# Substitutions in a minibinder against the corin FZ domain

The starting design was a 73-residue minibinder that laid two helices against the FZ domain of human atrial natriuretic peptide-converting enzyme (corin). All structures and binding effects described here were computed, and none was measured experimentally.

Target sequence: NNCSQCEPITLELCMNLPYNSTSYPNYFGHRTQKEASISWESSLFPALVQTNCYKYLMFFSCTILVPKCDVNTGEHIPPCRALCEHSKERCESVLGIVGLQWPEDTDCSQFPEENSDNQTCLMP

Starting design: NNNDGGDDSEEQEYKRKIEREFRKILRKLKKKKAKVERQGANGELSDDEFKFIIDIVGMFLDYYYEQLRKALQ

Backbone model:
């Protein structure tokens, strides 16, 4: 019986989303928004976002760090698989240019496809 | 806590961890930049390819130098 409590998004980098509440743990296993923020700041993604390799990379990142909380079920509403795949496809080559690798623990197959029956997912 | 007399060991350990990670990334970026500069000098890259790659590496370098500066404060 998992009654997750939705909480307001307080991460400034994720304040322009089409939703305003989140719950934890997130898709990376962070327990709080502060933990997610620290993980973000020490990763490769902030520099990657600045390269503009993919228009929606920041949106995708936010759906992972502060996943949308469904107030009726307490469950996360995930990004659509295509959003994850486009983020990786467009930005992985930029990491290769600088001699770095896309994180292996971001497996896009865990997310539902857009237009799946009975499955809601986020697209920009 | 009224006694802030320099007992910040958890915060200092966190700052050291972040500093080490940023320095590791900076070392990799500097090596990549040097390699690309050699490739450009050897004619292995077109002018457009060289410019594009150097600009990207520069963006990453600028970001992590700034993050290191913040972490040391």
């Amino acid at each position: 019986n998992n009654c997750s409590q939705c909480e307001p998004i307080t991460l400034e980098l994720c304040m322009n989303l089409p939703y305003n509440s989140t719950s934890y743990p997130n898709y990376f296993g962070h327990r709080t928004q502060k933990e997610a923020s620290i993980s973000w700041e020490s990763s490769l993604f902030p520099a990657l976002v600045q390269t503009n390799c993919y228009k929606y990379l920041m949106f995708f990142s936010c759906t992972i760090l502060v996943p949308k909380c469904d107030v009726n079920t307490g469950e996360h509403i995930p990004p659509c698989r295509a959003l994850c795949e486009h983020s990786k496809e467009r930005c992985e080559s930029v990491l290769g240019i600088v001699g770095l690798q896309w994180p292996e623990d971001t497996d896009c197959s865990q997310f539902p496809e857009e237009n799946s029956d009975n499955q809601t997912c986020l697209m920009p | 806590n009224n006694n802030d007399g320099g007992d910040d060991s958890e915060e200092q350990e966190y700052k050291r961890k972040i500093e080490r990670e940023f320095r590791k990334i900076l070392r990799k970026l500097k090596k990549k930049k040097a390699k690309v500069e050699r490739q450009g000098a050897n004619g292995e890259l077109s002018d457009d390819e060289f410019k594009f790659i150097i600009d990207i590496v520069g963006m990453f370098l600028d970001y992590y130098y700034e993050q290191l500066r913040k972490a040391l404060q």

On the binder's second helix, Phe60 sat among target Ala47, Leu48, Thr51, Val94 and Val98, with binder Tyr63 and Tyr64 alongside. The first helix stretched from Tyr14, against target Ile38, to Leu29 and Lys32, against target Val98.

## Round 1: Phe60Asn/Tyr64Ser

Predicted affinity was far lower with Phe60Asn/Tyr64Ser. Small polar groups replaced rings that had covered a largely nonpolar surface, and the binder could no longer be placed reliably. Lost hydrophobic burial was the likely cause.

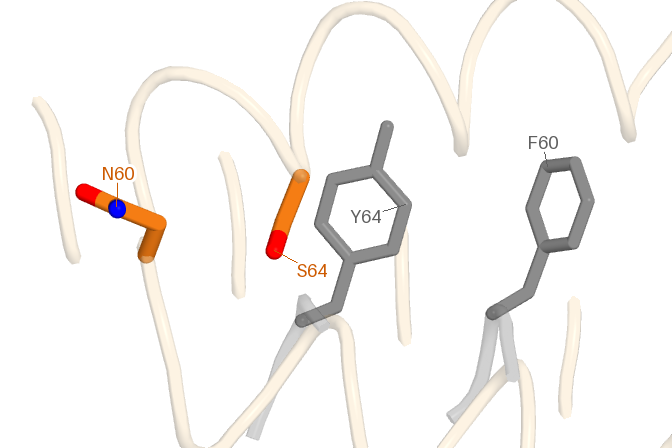
Phe60Asn/Tyr64Ser, with the old binder laid onto the new pose, old side chains gray and new ones orange; target residues, otherwise blue, are too distant to appear. In every panel, a dashed line is a polar contact in that particular model; a bond that most other predictions lack is treated as absent in the text.

## Round 2: Tyr14Leu/Val57Ile

Tyr14Leu/Val57Ile probably weakened the modelled interaction. Leucine still met target Ile38, and Ile57 rested on target Val98, which valine had only grazed. Salt bridges formed elsewhere while binder Tyr64 left target Leu44, so the contacts gave no clear explanation.

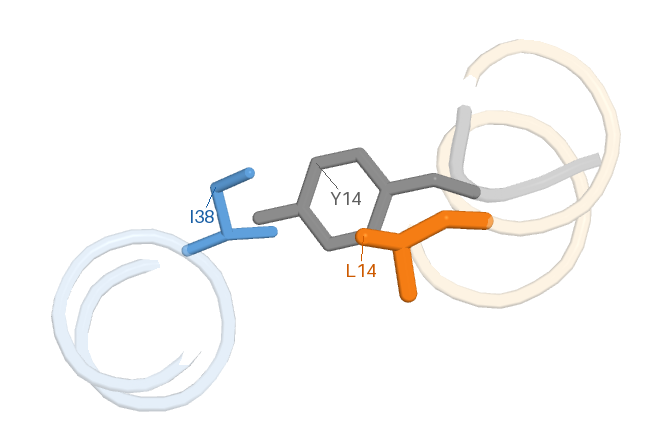
Tyr14Leu beside target Ile38, with the old binder overlaid on the new pose.

## Round 3: Met59Glu/Tyr63Leu

Met59Glu/Tyr63Leu was predicted to weaken binding, leaving the starting design in place. Glutamate lost methionine's contact with target Thr51. Leucine kept target Gln50 but missed Pro46 and Ala47, which the broader tyrosine ring had covered. Either loss of packing could have mattered.

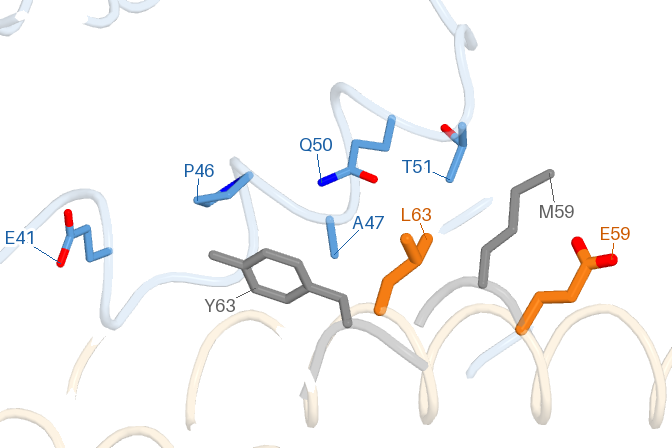
Met59Glu/Tyr63Leu with target Glu41, Pro46, Ala47, Gln50 and Thr51.

## Round 4: Glu21Arg

Glu21Arg raised predicted affinity and was carried forward. The glutamate, on the first helix, had no lasting partner. Arginine lay against target Ser42 and hydrogen-bonded to its backbone, suggesting that a long hydrogen-bond donor suited this spot.

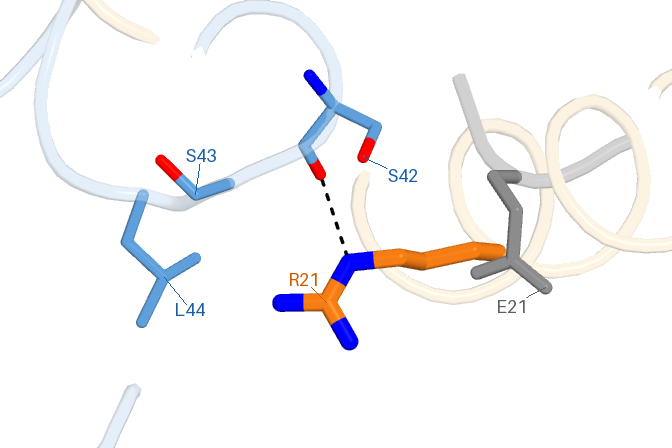
Glu21Arg near target Ser42, Ser43 and Leu44.

## Round 5: Arg21Met/Phe52Ile/Gln67His

The modelled interaction became much weaker with Arg21Met/Phe52Ile/Gln67His. Methionine still touched target Ser42 but could not supply arginine's hydrogen bond, and Ile52 lost the ring's contact with target Ile97. New hydrogen bonds from binder His67 and Tyr63 to target Glu41 apparently did not compensate.

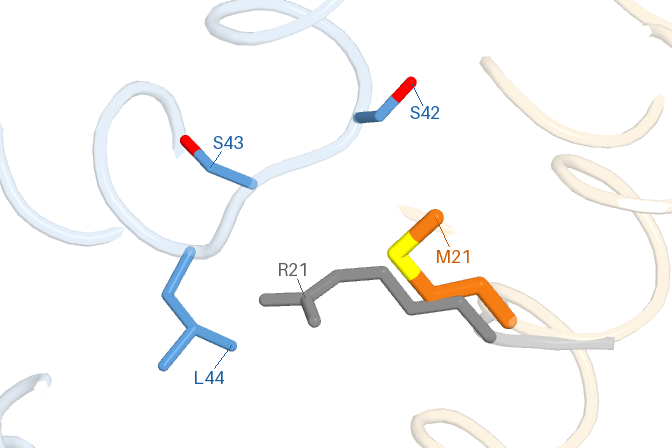
Arg21Met near target Ser42, Ser43 and Leu44.

## Round 6: Tyr14Leu

On its own, Tyr14Leu lowered predicted affinity. The shorter side chain came away from target Ile38, binder Phe22 left target Ser42, and binder Tyr64 lost its hydrogen bond to the target Ser43 backbone. The ring may have helped seat this version of the binder.

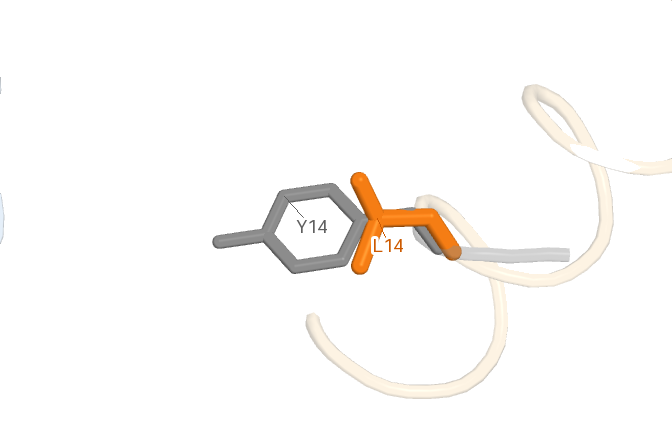
Tyr14Leu, with the old binder overlaid on the new pose and no target residue near enough to draw.

## Round 7: Ile18Ala/Val57Ile

Ile18Ala/Val57Ile strengthened the modelled interaction, and both joined Arg21 in the best design so far. Ile18 had only brushed target Ser42, so shortening it sacrificed little. Position 57 touched target Val98 before and after. Isoleucine's extra carbon may have improved that fit, but neither substitution was tested alone.

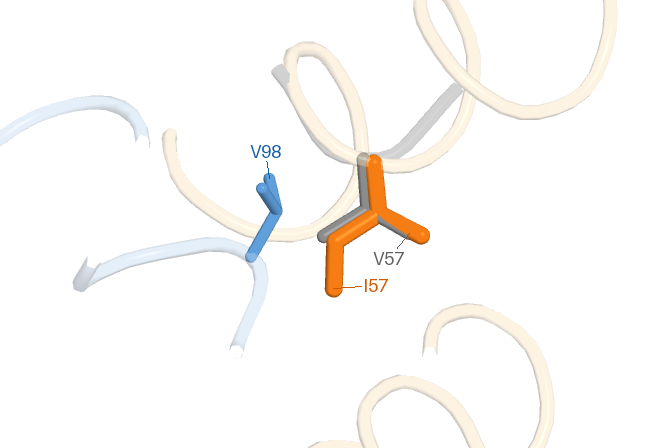
Val57Ile against target Val98.

## Round 8: Arg21Phe/Ile25Trp

Predicted affinity fell with Arg21Phe/Ile25Trp. Both rings found partners: Phe21 lay on target Ser42 and Ser43, and Trp25 on target Leu44 and Leu100, which isoleucine had hardly reached. However, arginine's hydrogen bond disappeared and binder Phe22, Lys28 and Lys32 lost contacts, perhaps because the added bulk displaced them.

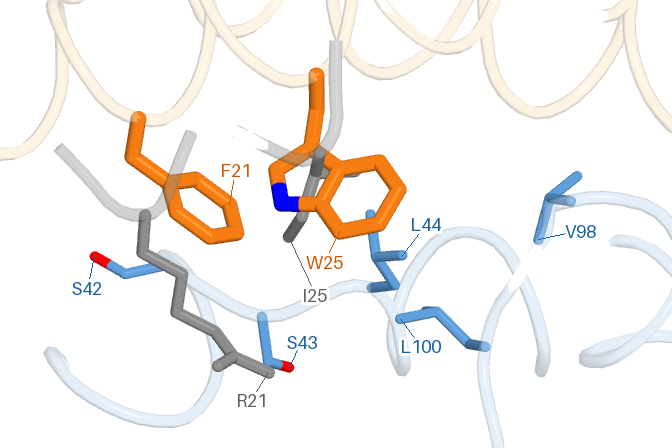
Arg21Phe/Ile25Trp with target Ser42, Ser43, Leu44, Val98 and Leu100.

## Round 9: Glu13Arg/Phe22Ile/Ile56Leu

Glu13Arg/Phe22Ile/Ile56Leu was predicted to strengthen binding greatly, and all three were kept. Where Ile56 had touched target Thr51, leucine reached target Ile97 and Val98, a plausibly better hydrophobic match. Ile22 retained the contact with target Ser42, and binder Tyr14 gained hydrogen bonds to target Arg31 and Glu35.

Not everything looked favorable. Position 13, previously free, now held a positive charge near target Arg31, and binder Arg21 lost its bond to the target Ser42 backbone. The gain could not be assigned to any one substitution.

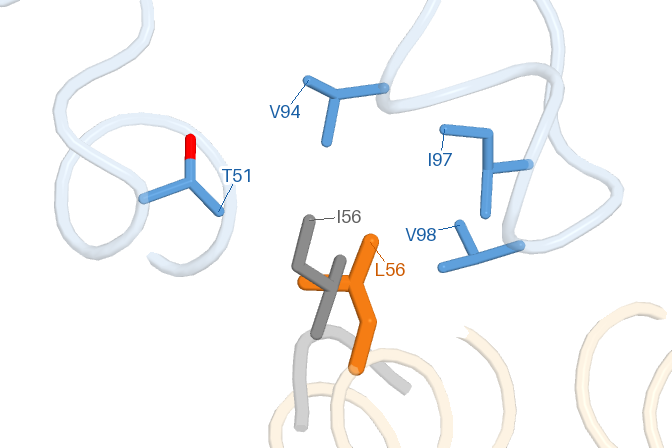
Ile56Leu among target Thr51, Val94, Ile97 and Val98.

## Round 10: Ala18Tyr/Met59Leu/Tyr64Ser

With Ala18Tyr/Met59Leu/Tyr64Ser, the modelled interaction got weaker. Tyr18 added packing on target Ile38, Ser39 and Ser42, while Leu59 loosened the contact with target Gln50. Ser64 lost tyrosine's hydrogen bonds to the backbone of target Ser43 and Leu44, along with its packing on Ser43 and Ala47. Serine's short reach was a likely cause, though it was not isolated.

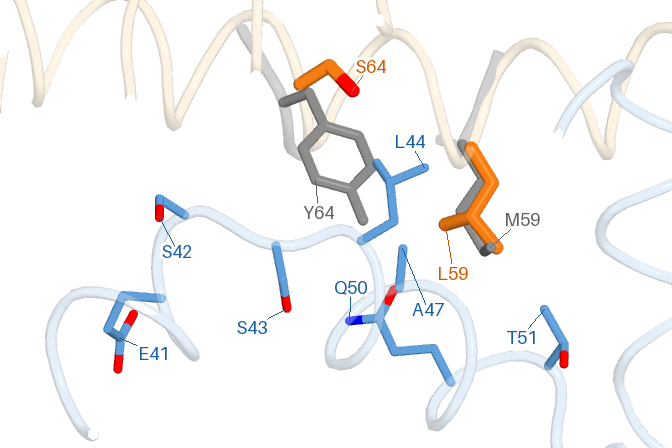
Met59Leu/Tyr64Ser with target residues including Ser43, Leu44, Ala47 and Gln50.

## Round 11: Tyr14Leu/Lys32Gln

Tyr14Leu/Lys32Gln left predicted affinity about the same and was not kept. Leucine gave up tyrosine's hydrogen bonds but stayed against target Glu35 and Ile38. Glutamine preserved lysine's contacts with target Val98 and Gly99 and added a hydrogen bond to the target Ile97 backbone.

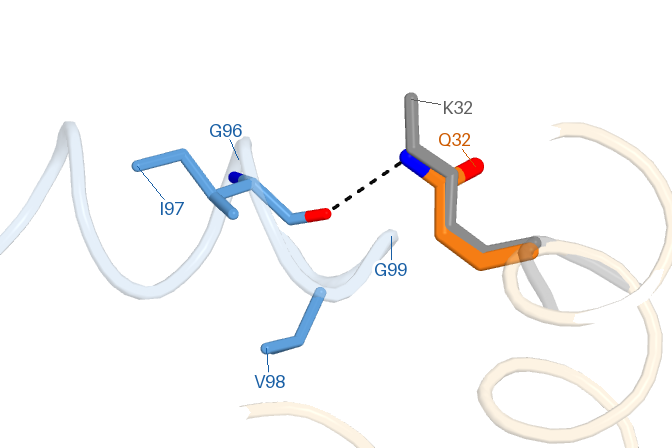
Lys32Gln beside target Gly96, Ile97, Val98 and Gly99.

## Round 12: Tyr14Phe

Tyr14Phe made little difference to predicted binding. Removing the hydroxyl ended the hydrogen bonds to target Arg31 and Glu35, while the ring lay against target His30, Glu35, Ile38 and Ser39. Packing seemed sufficient here.

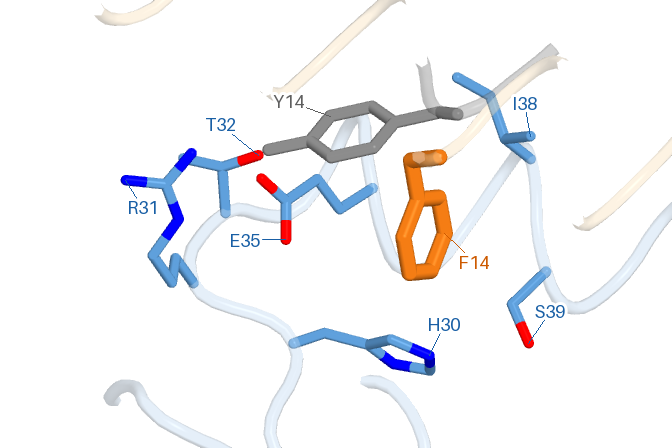
Tyr14Phe with target His30, Arg31, Thr32, Glu35, Ile38 and Ser39.

## Round 13: Tyr14Leu

Applied to the best design so far, Tyr14Leu left the modelled interaction essentially unchanged. Leucine lacked tyrosine's hydrogen bonds but remained on target Glu35 and Ile38, whereas in round 6 it had lost contact. Its effect therefore appeared to depend on the rest of the binder.

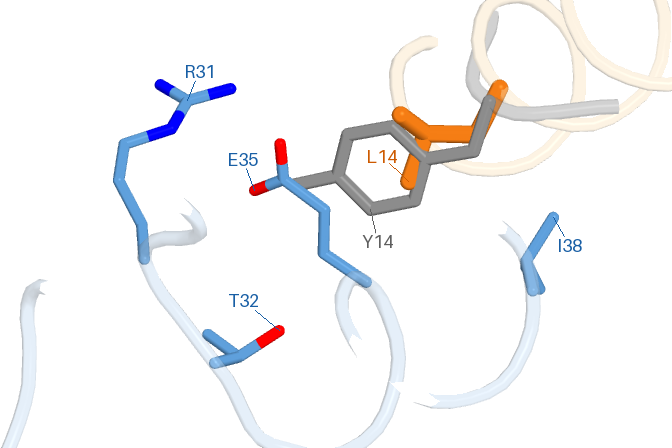
Tyr14Leu with target Arg31, Thr32, Glu35 and Ile38.

## Round 14: Ile57Val/Phe60Trp/Tyr63His

Predicted affinity held roughly steady with Ile57Val/Phe60Trp/Tyr63His. Valine still met target Val98. Tryptophan occupied much of phenylalanine's site, exchanging target Thr51 and Val94 for Leu95. Histidine kept target Ala47 but lost Pro46 and the bond to the Glu41 backbone. The site seemed able to accept another large hydrophobic ring.

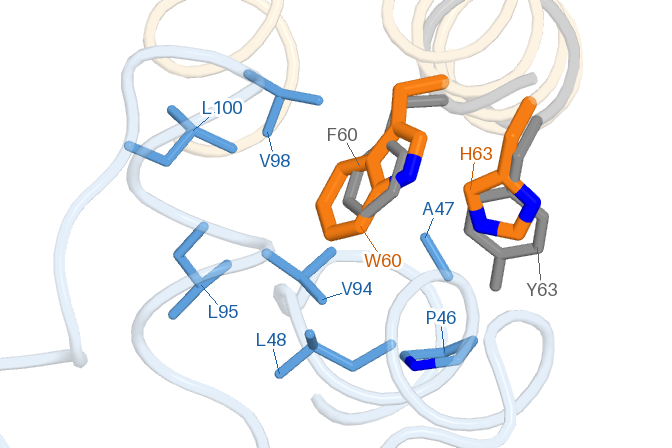
Phe60Trp/Tyr63His with target Pro46, Ala47, Leu48, Val94, Leu95, Val98 and Leu100.

## Round 15: Arg13Gln/Ile25Met/Tyr64His

Arg13Gln/Ile25Met/Tyr64His was predicted to bind about as well as the best design so far. Glutamine removed the like-charge pairing with target Arg31, and methionine kept target Leu44 while trading Leu100 for Ser43. Histidine lost tyrosine's bonds to the target backbone and only skimmed the surface. Charge relief may have offset that loss, or those bonds may have mattered little.

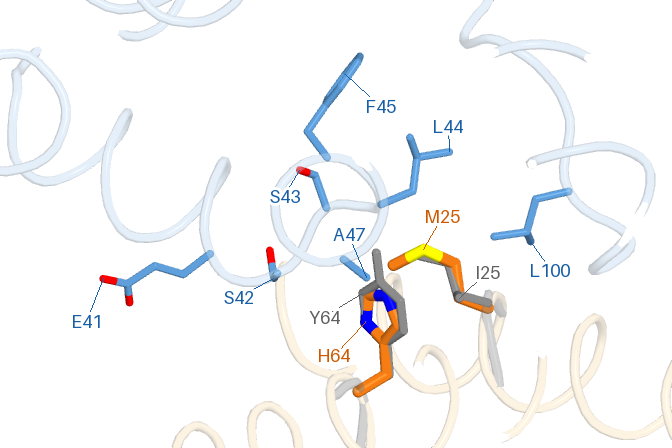
Ile25Met/Tyr64His with target residues including Ser43, Leu44, Ala47 and Leu100.

## Round 16: Ala18Tyr

Ala18Tyr had no clear effect on predicted affinity. The ring reached target Ile38, Glu41 and Ser42, where alanine had made scant contact, but binder Tyr14 lost its hold on target Arg31 and Ile38. This pointed toward the substitutions at 59 and 64 as the source of the decline in round 10.

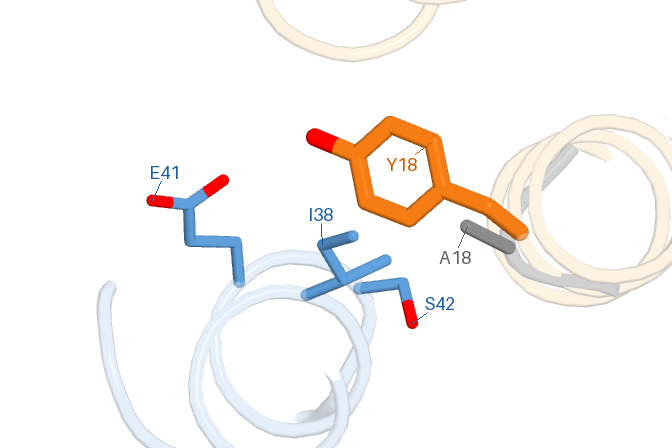
Ala18Tyr against target Ile38, Glu41 and Ser42.

## Round 17: Ile25Met/Ile57Phe/Phe60Tyr

The modelled interaction was far weaker with Ile25Met/Ile57Phe/Phe60Tyr. Positions 25 and 57 kept their partners. Tyr60 hydrogen-bonded to the target Leu48 backbone but lost packing on target Leu48, Thr51 and Val94. Burying a hydroxyl in this nonpolar site may have been costly, although crowding by Phe57 was also possible.

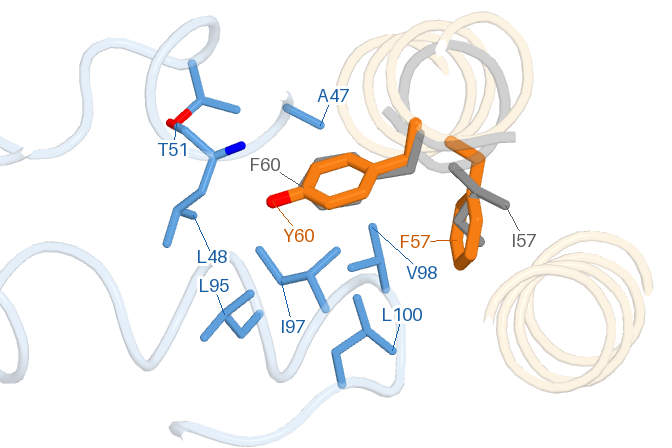
Ile57Phe/Phe60Tyr with target Ala47, Leu48, Thr51, Leu95, Ile97, Val98 and Leu100.

## Round 18: Met59Gln

Met59Gln left predicted binding much as it was and was not adopted. The more polar glutamine lost methionine's contact with target Gln50, suggesting that this contact contributed little.

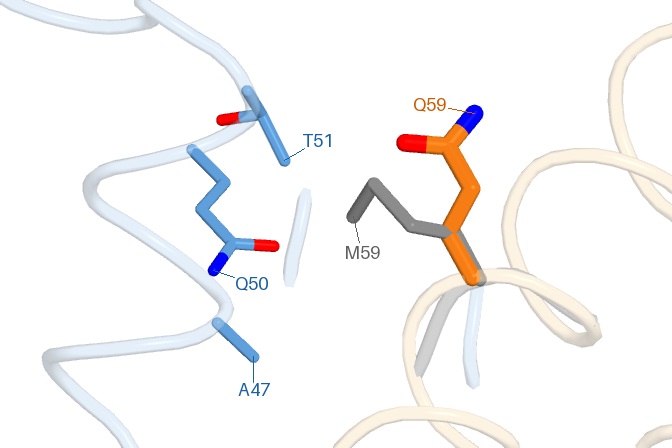
Met59Gln near target Ala47, Gln50 and Thr51.

## Glu13Arg/Ile18Ala/Glu21Arg/Phe22Ile/Ile56Leu/Val57Ile

The best design overall came from round 9 and included the substitutions from rounds 4 and 7. Its predicted affinity was far higher than the starting design's, and its interface was modelled with confidence.

Final design: NNNDGGDDSEEQRYKRKAERRIRKILRKLKKKKAKVERQGANGELSDDEFKFIIDLIGMFLDYYYEQLRKALQ

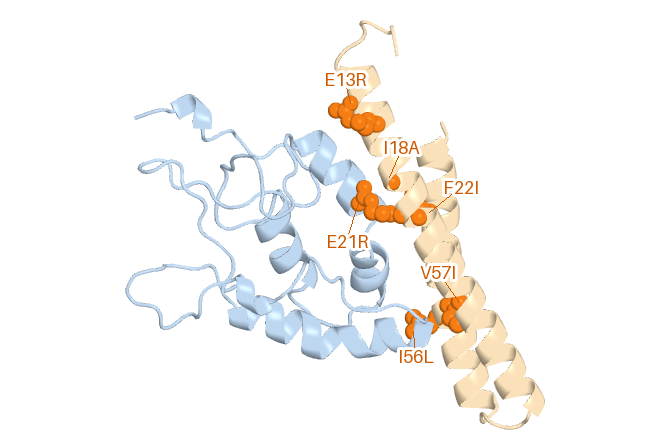
The final complex, with the target pale blue, the binder pale orange and side chains that differ from the start as orange spheres.

## What the predictions favored

The predictions favored a large hydrophobic ring at binder position 60, facing target Ala47, Leu48, Val94, Val98 and Leu100. Phenylalanine served, and tryptophan was tolerated in one combination. Around it, the best design placed aliphatic Ile25, Leu29, Ile53, Leu56 and Ile57 over target Leu44, Ile97, Val98 and Leu100.

Along target Ser39 to Leu44, long hydrogen-bond donors were favored. Binder Arg21 had the clearest support, since it raised predicted affinity by itself, and binder Tyr63 and Tyr64 combined ring packing with bonds to the target backbone. Binder position 14 accepted tyrosine, phenylalanine or leucine in the final design, though leucine had fared worse earlier. Tyrosine at 18 and glutamine at 59 made little difference.

The predictions argued against small polar residues at binder positions 60 and 64, tyrosine at 60 together with phenylalanine at 57, nonpolar replacements for Arg21, and Met59Glu with Tyr63Leu. Each of these warnings came from combined substitutions, so the share of each position remained uncertain.